Engineer: The binder covers a mostly helical surface of an alphaproteobacterial shikimate kinase, where hydrophobic side chains lie among charged ones.

Target: MLMLNSEVIKPYYEKITLIGMMGTGKSKFGRQIANILKFNFYDVDNIIEKEFNMTIKELFQEHGEFYFRRIEKKTINNLILKINKNKEKVIISLGGGGFDNEETRELLLKNTNVIWLNTPLDVLVQRVGDGSKRPMIKGKTRESIMQLLKIRTKYYSLCHNQINTDKLNQNQITEKLIDIISNQSNILIK

Starting minibinder, 63 residues: MEEDFEKMTDAELAIYLFLLVYGEKYGGDKEKIKRIREILKERHPKLAPVDSAEFILEYFLLQ

Structure prediction before any mutation:
Amino acid sequence: MLMLNSEVIKPYYEKITLIGMMGTGKSKFGRQIANILKFNFYDVDNIIEKEFNMTIKELFQEHGEFYFRRIEKKTINNLILKINKNKEKVIISLGGGGFDNEETRELLLKNTNVIWLNTPLDVLVQRVGDGSKRPMIKGKTRESIMQLLKIRTKYYSLCHNQINTDKLNQNQITEKLIDIISNQSNILIK
Amino acid sequence: MEEDFEKMTDAELAIYLFLLVYGEKYGGDKEKIKRIREILKERHPKLAPVDSAEFILEYFLLQ
Repeated sequence: MLMLNSEVIKPYYEKITLIGMMGTGKSKFGRQIANILKFNFYDVDNIIEKEFNMTIKELFQEHGEFYFRRIEKKTINNLILKINKNKEKVIISLGGGGFDNEETRELLLKNTNVIWLNTPLDVLVQRVGDGSKRPMIKGKTRESIMQLLKIRTKYYSLCHNQINTDKLNQNQITEKLIDIISNQSNILIK
Repeated sequence: MEEDFEKMTDAELAIYLFLLVYGEKYGGDKEKIKRIREILKERHPKLAPVDSAEFILEYFLLQ
């Protein structure tokens, strides 16, 4: 089913940004689709980690939120400038909070086709697990992820295209991504 | 009657802090928010006082 030959696929969109909560598989699907299409693949968090020789977690711990968000914004801006200058065909995976910034969001929407992988709350909670065995915290993990999703959904919903991953297996998600990128579906998205 | 925040893990504190700031049922207890932020700063001295509850949740729970 997923045995698509890149020589047969005619991409309509040449610059793609994948957005969504952590745990949605953005980088996995992005890398897979880039391989199929012969596009370059960029994970913004990995670019930052390589530049600073630190994990994202270490970078948060060492420098805090304001510094990280500034680096993230600068990294994305420089990436888009490079992609446009070199006329690259690309899949970009964006960290879960990166689309919250208005400047970054406008830049990505103007220069790329932004696709939101919308993963159900239950799946996100399952992947995070219970944050505590304490009775007062039991159940609060789900509530905190739900509230974070509400906060971020108002920005994610500004995407060009949305894939609801509910009840879809990995092959079906990949097929939907390729359909969007190749413009094989009509434009009745979102 | 008060929660013993000093016995909580970083992830538990991050969850509670986030819900105190953003949760519909839990909001408004500024003294608990301040205490949790103090404990997290003692454990992680480079954490800035202005770091958002959203960032702290992501750092300790999702990252």

Analyst: Every structure and binding change here is computed, not measured.

Engineer: Is the p.Glu24Gln+p.Leu62Lys+p.Gln63Phe variant a weaker or stronger partner?

Analyst: Weaker, the model suggests, with no reliable pose. Binder Leu62 originally grazes target Met22, Val128 and Leu148, so lysine may bring charge into greasy surroundings. The starting design remains the current lead.

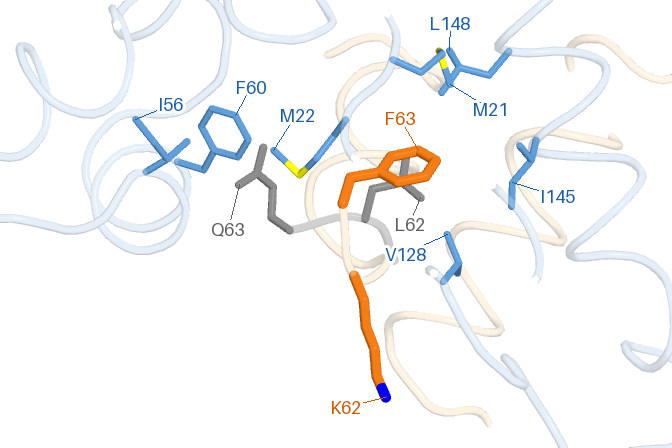
Substitutions p.Gln63Phe+p.Leu62Lys near target Met22, Phe60 and Val128, with old side chains gray, new ones orange and target residues blue. Only one of the repeated predictions is pictured each time, with dashes for its possible hydrogen bonds; the discussion ignores those that don't recur across predictions.

Engineer: p.Tyr16Val+p.Lys46Glu+p.Asp51Asn: keep or toss?

Analyst: Toss; predicted binding worsens, and placement is uncertain. Binder Lys46 pairs with target Glu62, which glutamate would probably repel, though the other substitutions may contribute.

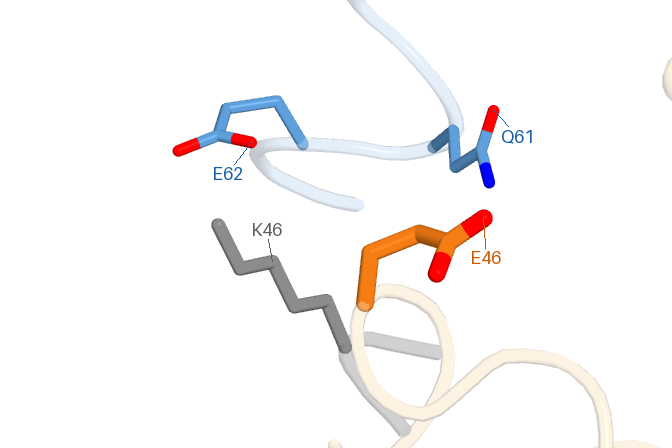
p.Lys46Glu, overlaid on the earlier pose, beside target Gln61 and Glu62.

Engineer: Which direction does affinity move with p.Tyr59Met?

Analyst: Sharply upward, by prediction, making this the current lead. In the binder's third helix, tyrosine lies against target Lys57, Phe60 and Gln61, hydrogen-bonding to the last. Methionine instead meets target Ile56 and Phe60; its flexible, nonpolar chain probably fits this patch better.

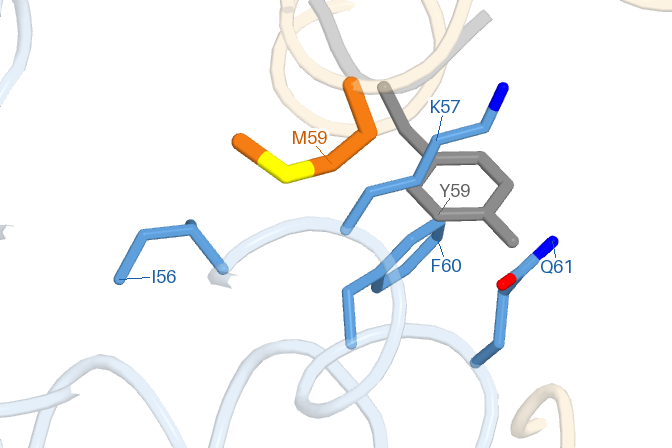
p.Tyr59Met with target Ile56, Lys57, Phe60 and Gln61.

Engineer: Is binding gained or reduced with p.Phe5Leu+p.Glu54Ile+p.Gln63Tyr?

Analyst: Gained, in the model, so all three join the current lead. Binder Ile54 gives up a salt bridge to target Arg152 but escapes repulsion from Asp100 and nestles against Leu148 and Ile151. The binder's terminal Tyr63 adds target Phe60 and a hydrogen bond to Asp45. Either could help; binder Leu5 makes no lasting contact.

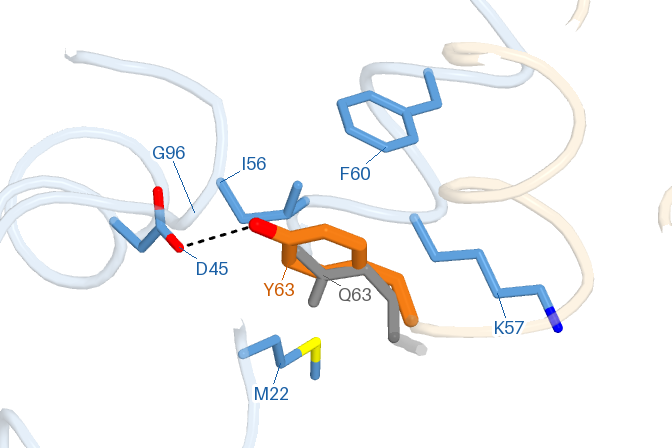
p.Gln63Tyr with target Met22, Asp45, Ile56 and Phe60.

Engineer: Does p.Val21Glu+p.Val50Thr+p.Leu62Phe make a weaker or stronger partner?

Analyst: Apparently neither, as modelled, so the current lead stands. Binder Phe62 reaches beyond target Val128 to Met22, Ile145 and Leu148, without net benefit.

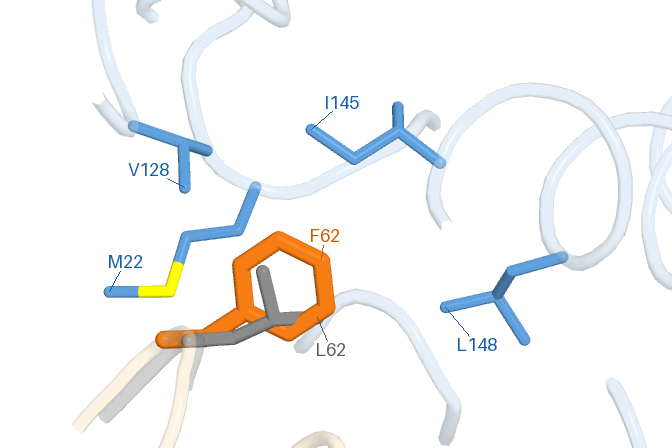
p.Leu62Phe with target Met22, Val128, Ile145 and Leu148.

Engineer: Keep or toss p.Glu12Tyr+p.Leu19Arg+p.Glu24Asn?

Analyst: Toss; computed binding worsens greatly, without a dependable pose. Binder Glu12 and Glu24 can no longer pair with target Arg134 and Lys150, and arginine replaces a leucine resting on target Lys140. All three plausibly disfavor this positively charged stretch.

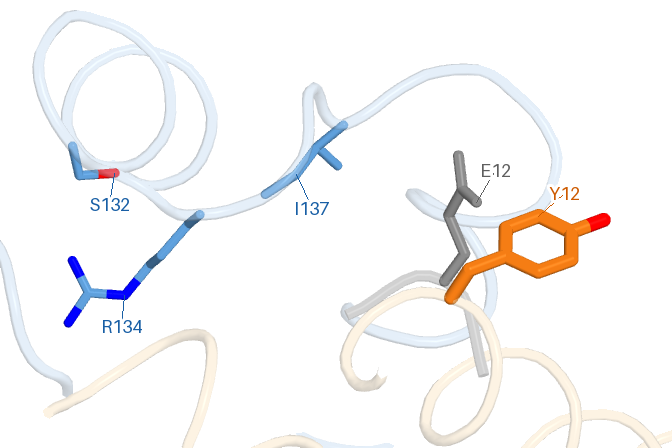
p.Glu12Tyr near target Ser132, Arg134 and Ile137.

Engineer: Where does affinity go with p.Leu62Phe alone?

Analyst: Downward, the prediction says, so leucine stays. The ring adds target Met22 and Leu148, while binder Met8 and Tyr16 lose target Arg134 and Ile137, respectively. Its bulk may shift the binder, though the contacts leave unclear why the earlier combination tolerates it.

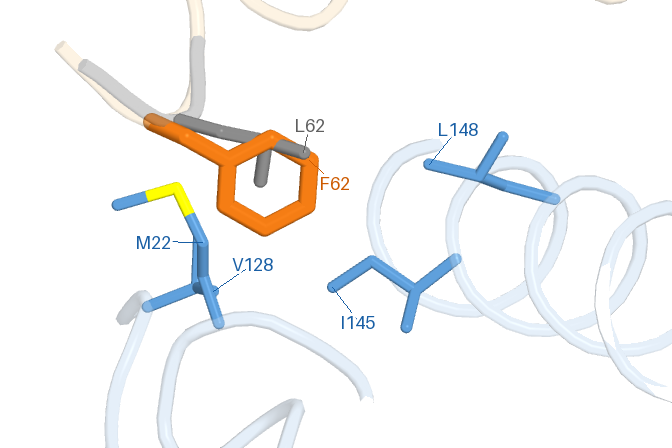
p.Leu62Phe among target Met22, Val128 and Leu148.

Engineer: Is binding gained or reduced with p.Ile15Glu?

Analyst: Neither; it's predicted to be unchanged, and isn't adopted. In the binder's first helix, glutamate trades contact with target Ile137 for a hydrogen bond to Thr141, while the binder's N-terminal loop loses contacts. These effects may cancel.

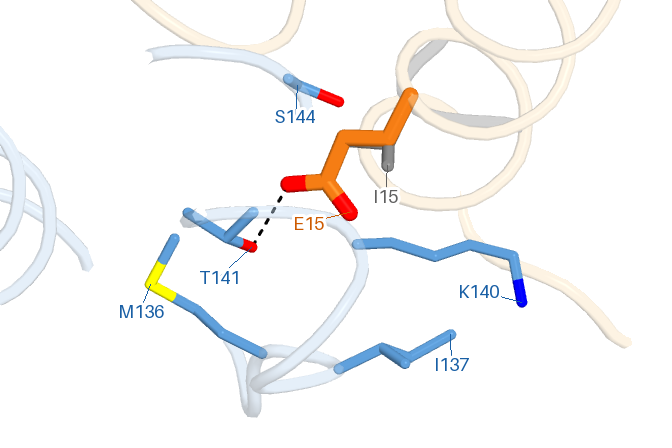
p.Ile15Glu near target Ile137, Lys140 and Thr141.

Engineer: Is p.Val21Glu a weaker or stronger partner?

Analyst: Neither, computationally. Binder position 21 has no lasting target contact with either side chain, which probably explains it. The current lead stands.

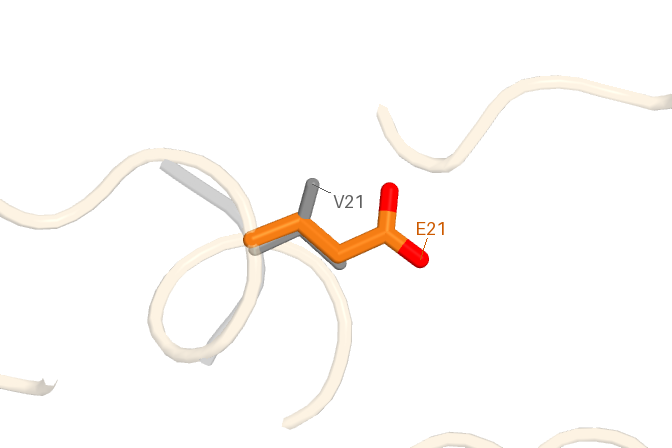
p.Val21Glu, with no target residue close enough to draw.

Engineer: p.Glu12Trp+p.Tyr26Arg+p.Met59Ile: keep or toss?

Analyst: Toss; expected binding falls steeply, and the pose is unresolved. Tryptophan cannot form binder Glu12's salt bridge to target Arg134, and arginine replaces a tyrosine hydrogen-bonded to target Lys140 and Glu143. No substitution can be singled out.

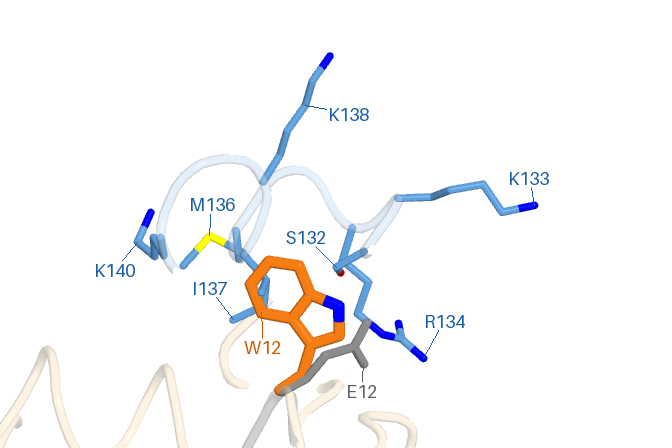
p.Glu12Trp, overlaid on the earlier pose, near target Ser132, Arg134 and Ile137.

Engineer: Which way does affinity move with p.Glu3Arg+p.Tyr16Phe+p.Met59Ile?

Analyst: Nowhere; predicted affinity stays put, as does the current lead. Binder Ile59 keeps target Phe60 and Phe16 keeps target Ile137, while binder Arg3 lets go of target Met136. Isoleucine seems tolerable at 59, pointing suspicion at the previous round's other substitutions.

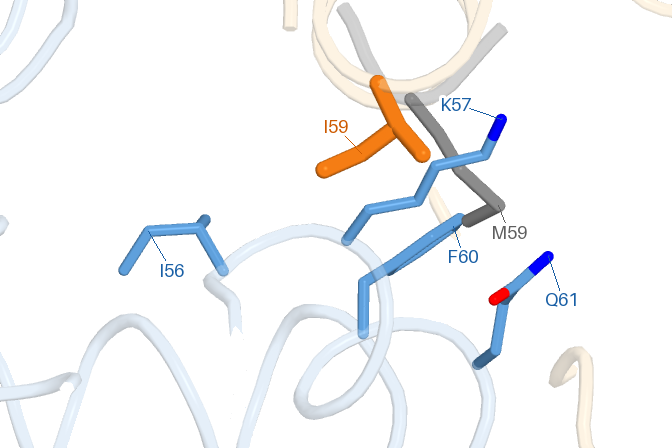
p.Met59Ile with target Ile56, Lys57, Phe60 and Gln61.

Engineer: Is binding gained or reduced with p.Lys7Arg+p.Asp51Glu+p.Tyr63Leu?

Analyst: Greatly reduced, by prediction, with no trustworthy pose. Leucine lacks binder Tyr63's hydroxyl for target Asp45, and lengthening binder Asp51 may disturb its hydrogen bond to the backbone of target Glu65. The current lead stands.

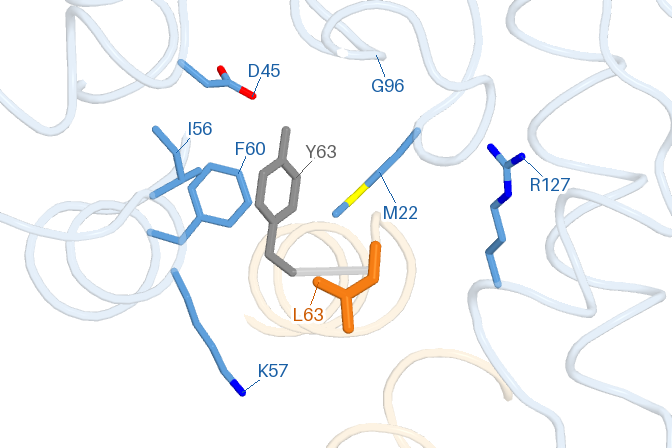
p.Tyr63Leu, overlaid on the earlier pose, near target Met22, Asp45 and Phe60.

Engineer: Is p.Phe18Thr+p.Lys25Ala+p.Glu58Ala weaker or stronger?

Analyst: Much weaker, the model suggests, and not reliably placed, so it's dropped. Binder Phe18 covers target Ser144, Gln147, Leu148 and Ile151, while binder Glu58 bridges target Arg69 and Arg152. The smaller replacements probably sacrifice both packing and charge pairing.

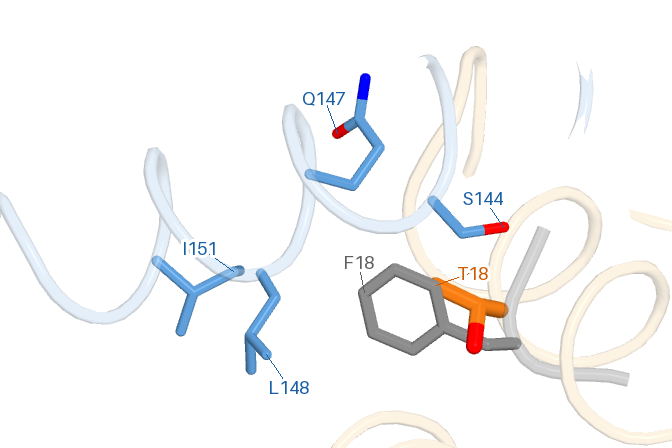
p.Phe18Thr facing target Ser144, Gln147, Leu148 and Ile151.

Engineer: Keep or toss p.Glu24Lys+p.Asp51Ser+p.Tyr63Asn?

Analyst: Toss; modelled binding worsens. Binder Lys24 loses the salt bridge to target Lys150, while binder Ser51 and Asn63 only brush the target, without the hydrogen bonds to Glu65 and Asp45. Any of these losses could matter.

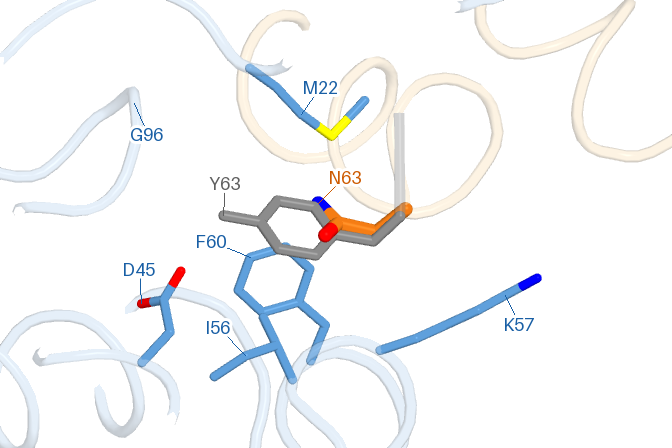
p.Tyr63Asn near target Met22, Asp45, Ile56 and Phe60.

Engineer: Which direction does affinity take with p.Ile15Glu+p.Val21Glu+p.Gly23Ala?

Analyst: Upward, as computed, giving a new current lead. Binder Glu15 again hydrogen-bonds to target Thr141, and Ala23 rests on target Gln147, which glycine only skims. Each glutamate alone is neutral, so alanine may be what helps, but it is never tried separately.

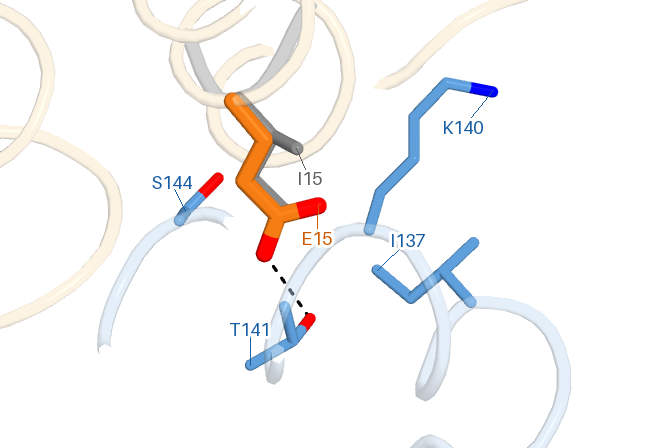
p.Ile15Glu with target Ile137, Lys140, Thr141 and Ser144.

Engineer: Is binding gained or reduced with p.Lys46Ile?

Analyst: Heavily reduced, the model says, so lysine stays. Isoleucine in this binder loop touches target Gln61, Glu62 and His63 but forfeits the salt bridge to Glu62, and binder Asp51 loses its hydrogen bond to target Glu65. Nonpolar contact seems a poor replacement for charge here.

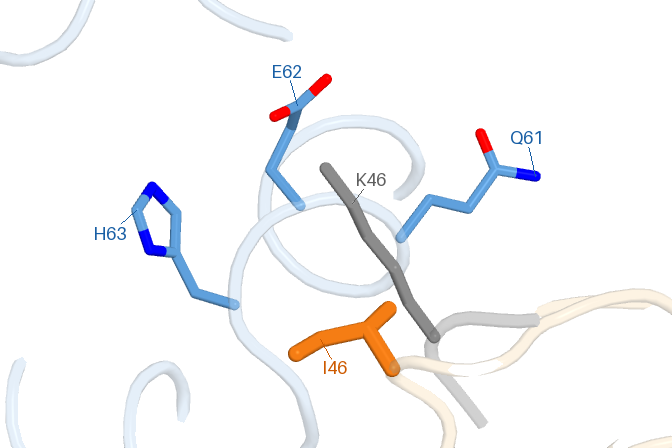
p.Lys46Ile beside target Gln61, Glu62 and His63.

Engineer: Is p.His44Ala+p.Ser52Asn+p.Tyr63Met a weaker or stronger partner?

Analyst: Far weaker, by prediction, with an uncertain pose, so it's discarded. Asparagine may disrupt binder Ser52's hydrogen bonds to target Glu65, and methionine cannot reproduce tyrosine's bond to target Asp45.

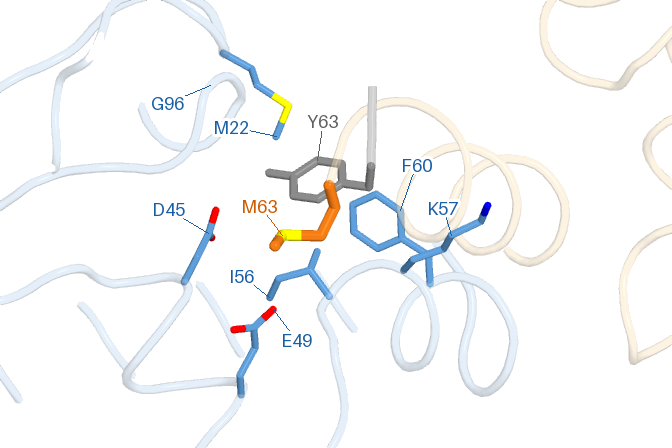
p.Tyr63Met, overlaid on the earlier pose, near target Asp45, Ile56 and Phe60.

Engineer: p.Phe18Glu+p.Met59Asp+p.Leu62Met: keep or toss?

Analyst: Toss; predicted binding drops sharply, leaving no credible pose. Acids at binder positions 18 and 59 would face target Leu148 and Phe60, respectively, where burying charge is probably costly.

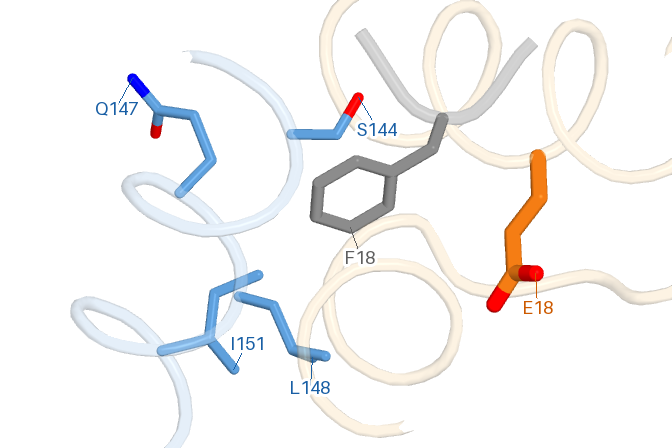
p.Phe18Glu, overlaid on the earlier pose, facing target Ser144, Gln147, Leu148 and Ile151.

Engineer: Which design comes out best?

Analyst: The one carrying p.Phe5Leu+p.Ile15Glu+p.Val21Glu+p.Gly23Ala+p.Glu54Ile+p.Tyr59Met+p.Gln63Tyr. It has a confidently modelled interface and is predicted to bind far better than the start.

Final sequence: MEEDLEKMTDAELAEYLFLLEYAEKYGGDKEKIKRIREILKERHPKLAPVDSAIFILEMFLLY

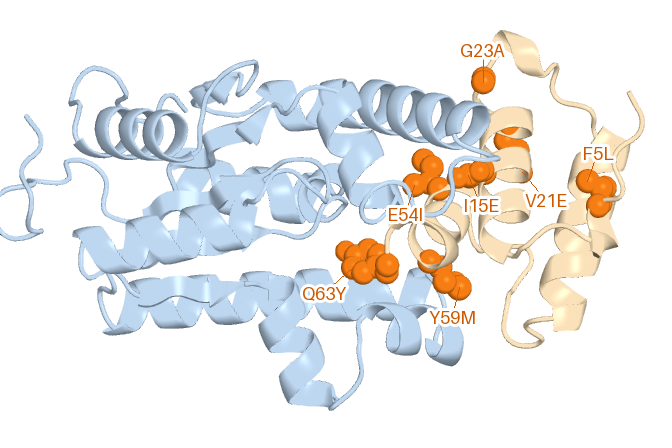
The final complex, target pale blue and binder pale orange, with side chains that differ from the start as orange spheres.

Engineer: What does this target want from a binder?

Analyst: The predictions favor a nonpolar center: binder Phe18 and Ile54 against target Leu148 and Ile151, binder Met59 on target Phe60, and binder Leu62 on target Val128. Binder Tyr63 suits its site with a ring for packing and a hydroxyl for target Asp45.

Around that center, they favor matched polar groups: binder Lys46 with target Glu62, binder Glu58 with target Arg69 and Arg152, and binder Asp51 and Ser52 with target Glu65. Binder Glu12 also looks worth keeping, although its salt bridge is absent from the final model.

The clearest single-substitution evidence concerns binder positions 46, 59 and 62; most of the rest is inferred from combinations. The predictions argue against charging the nonpolar patches, shrinking binder Phe18 or Tyr63, enlarging Leu62, and trading Lys46's salt bridge for extra packing.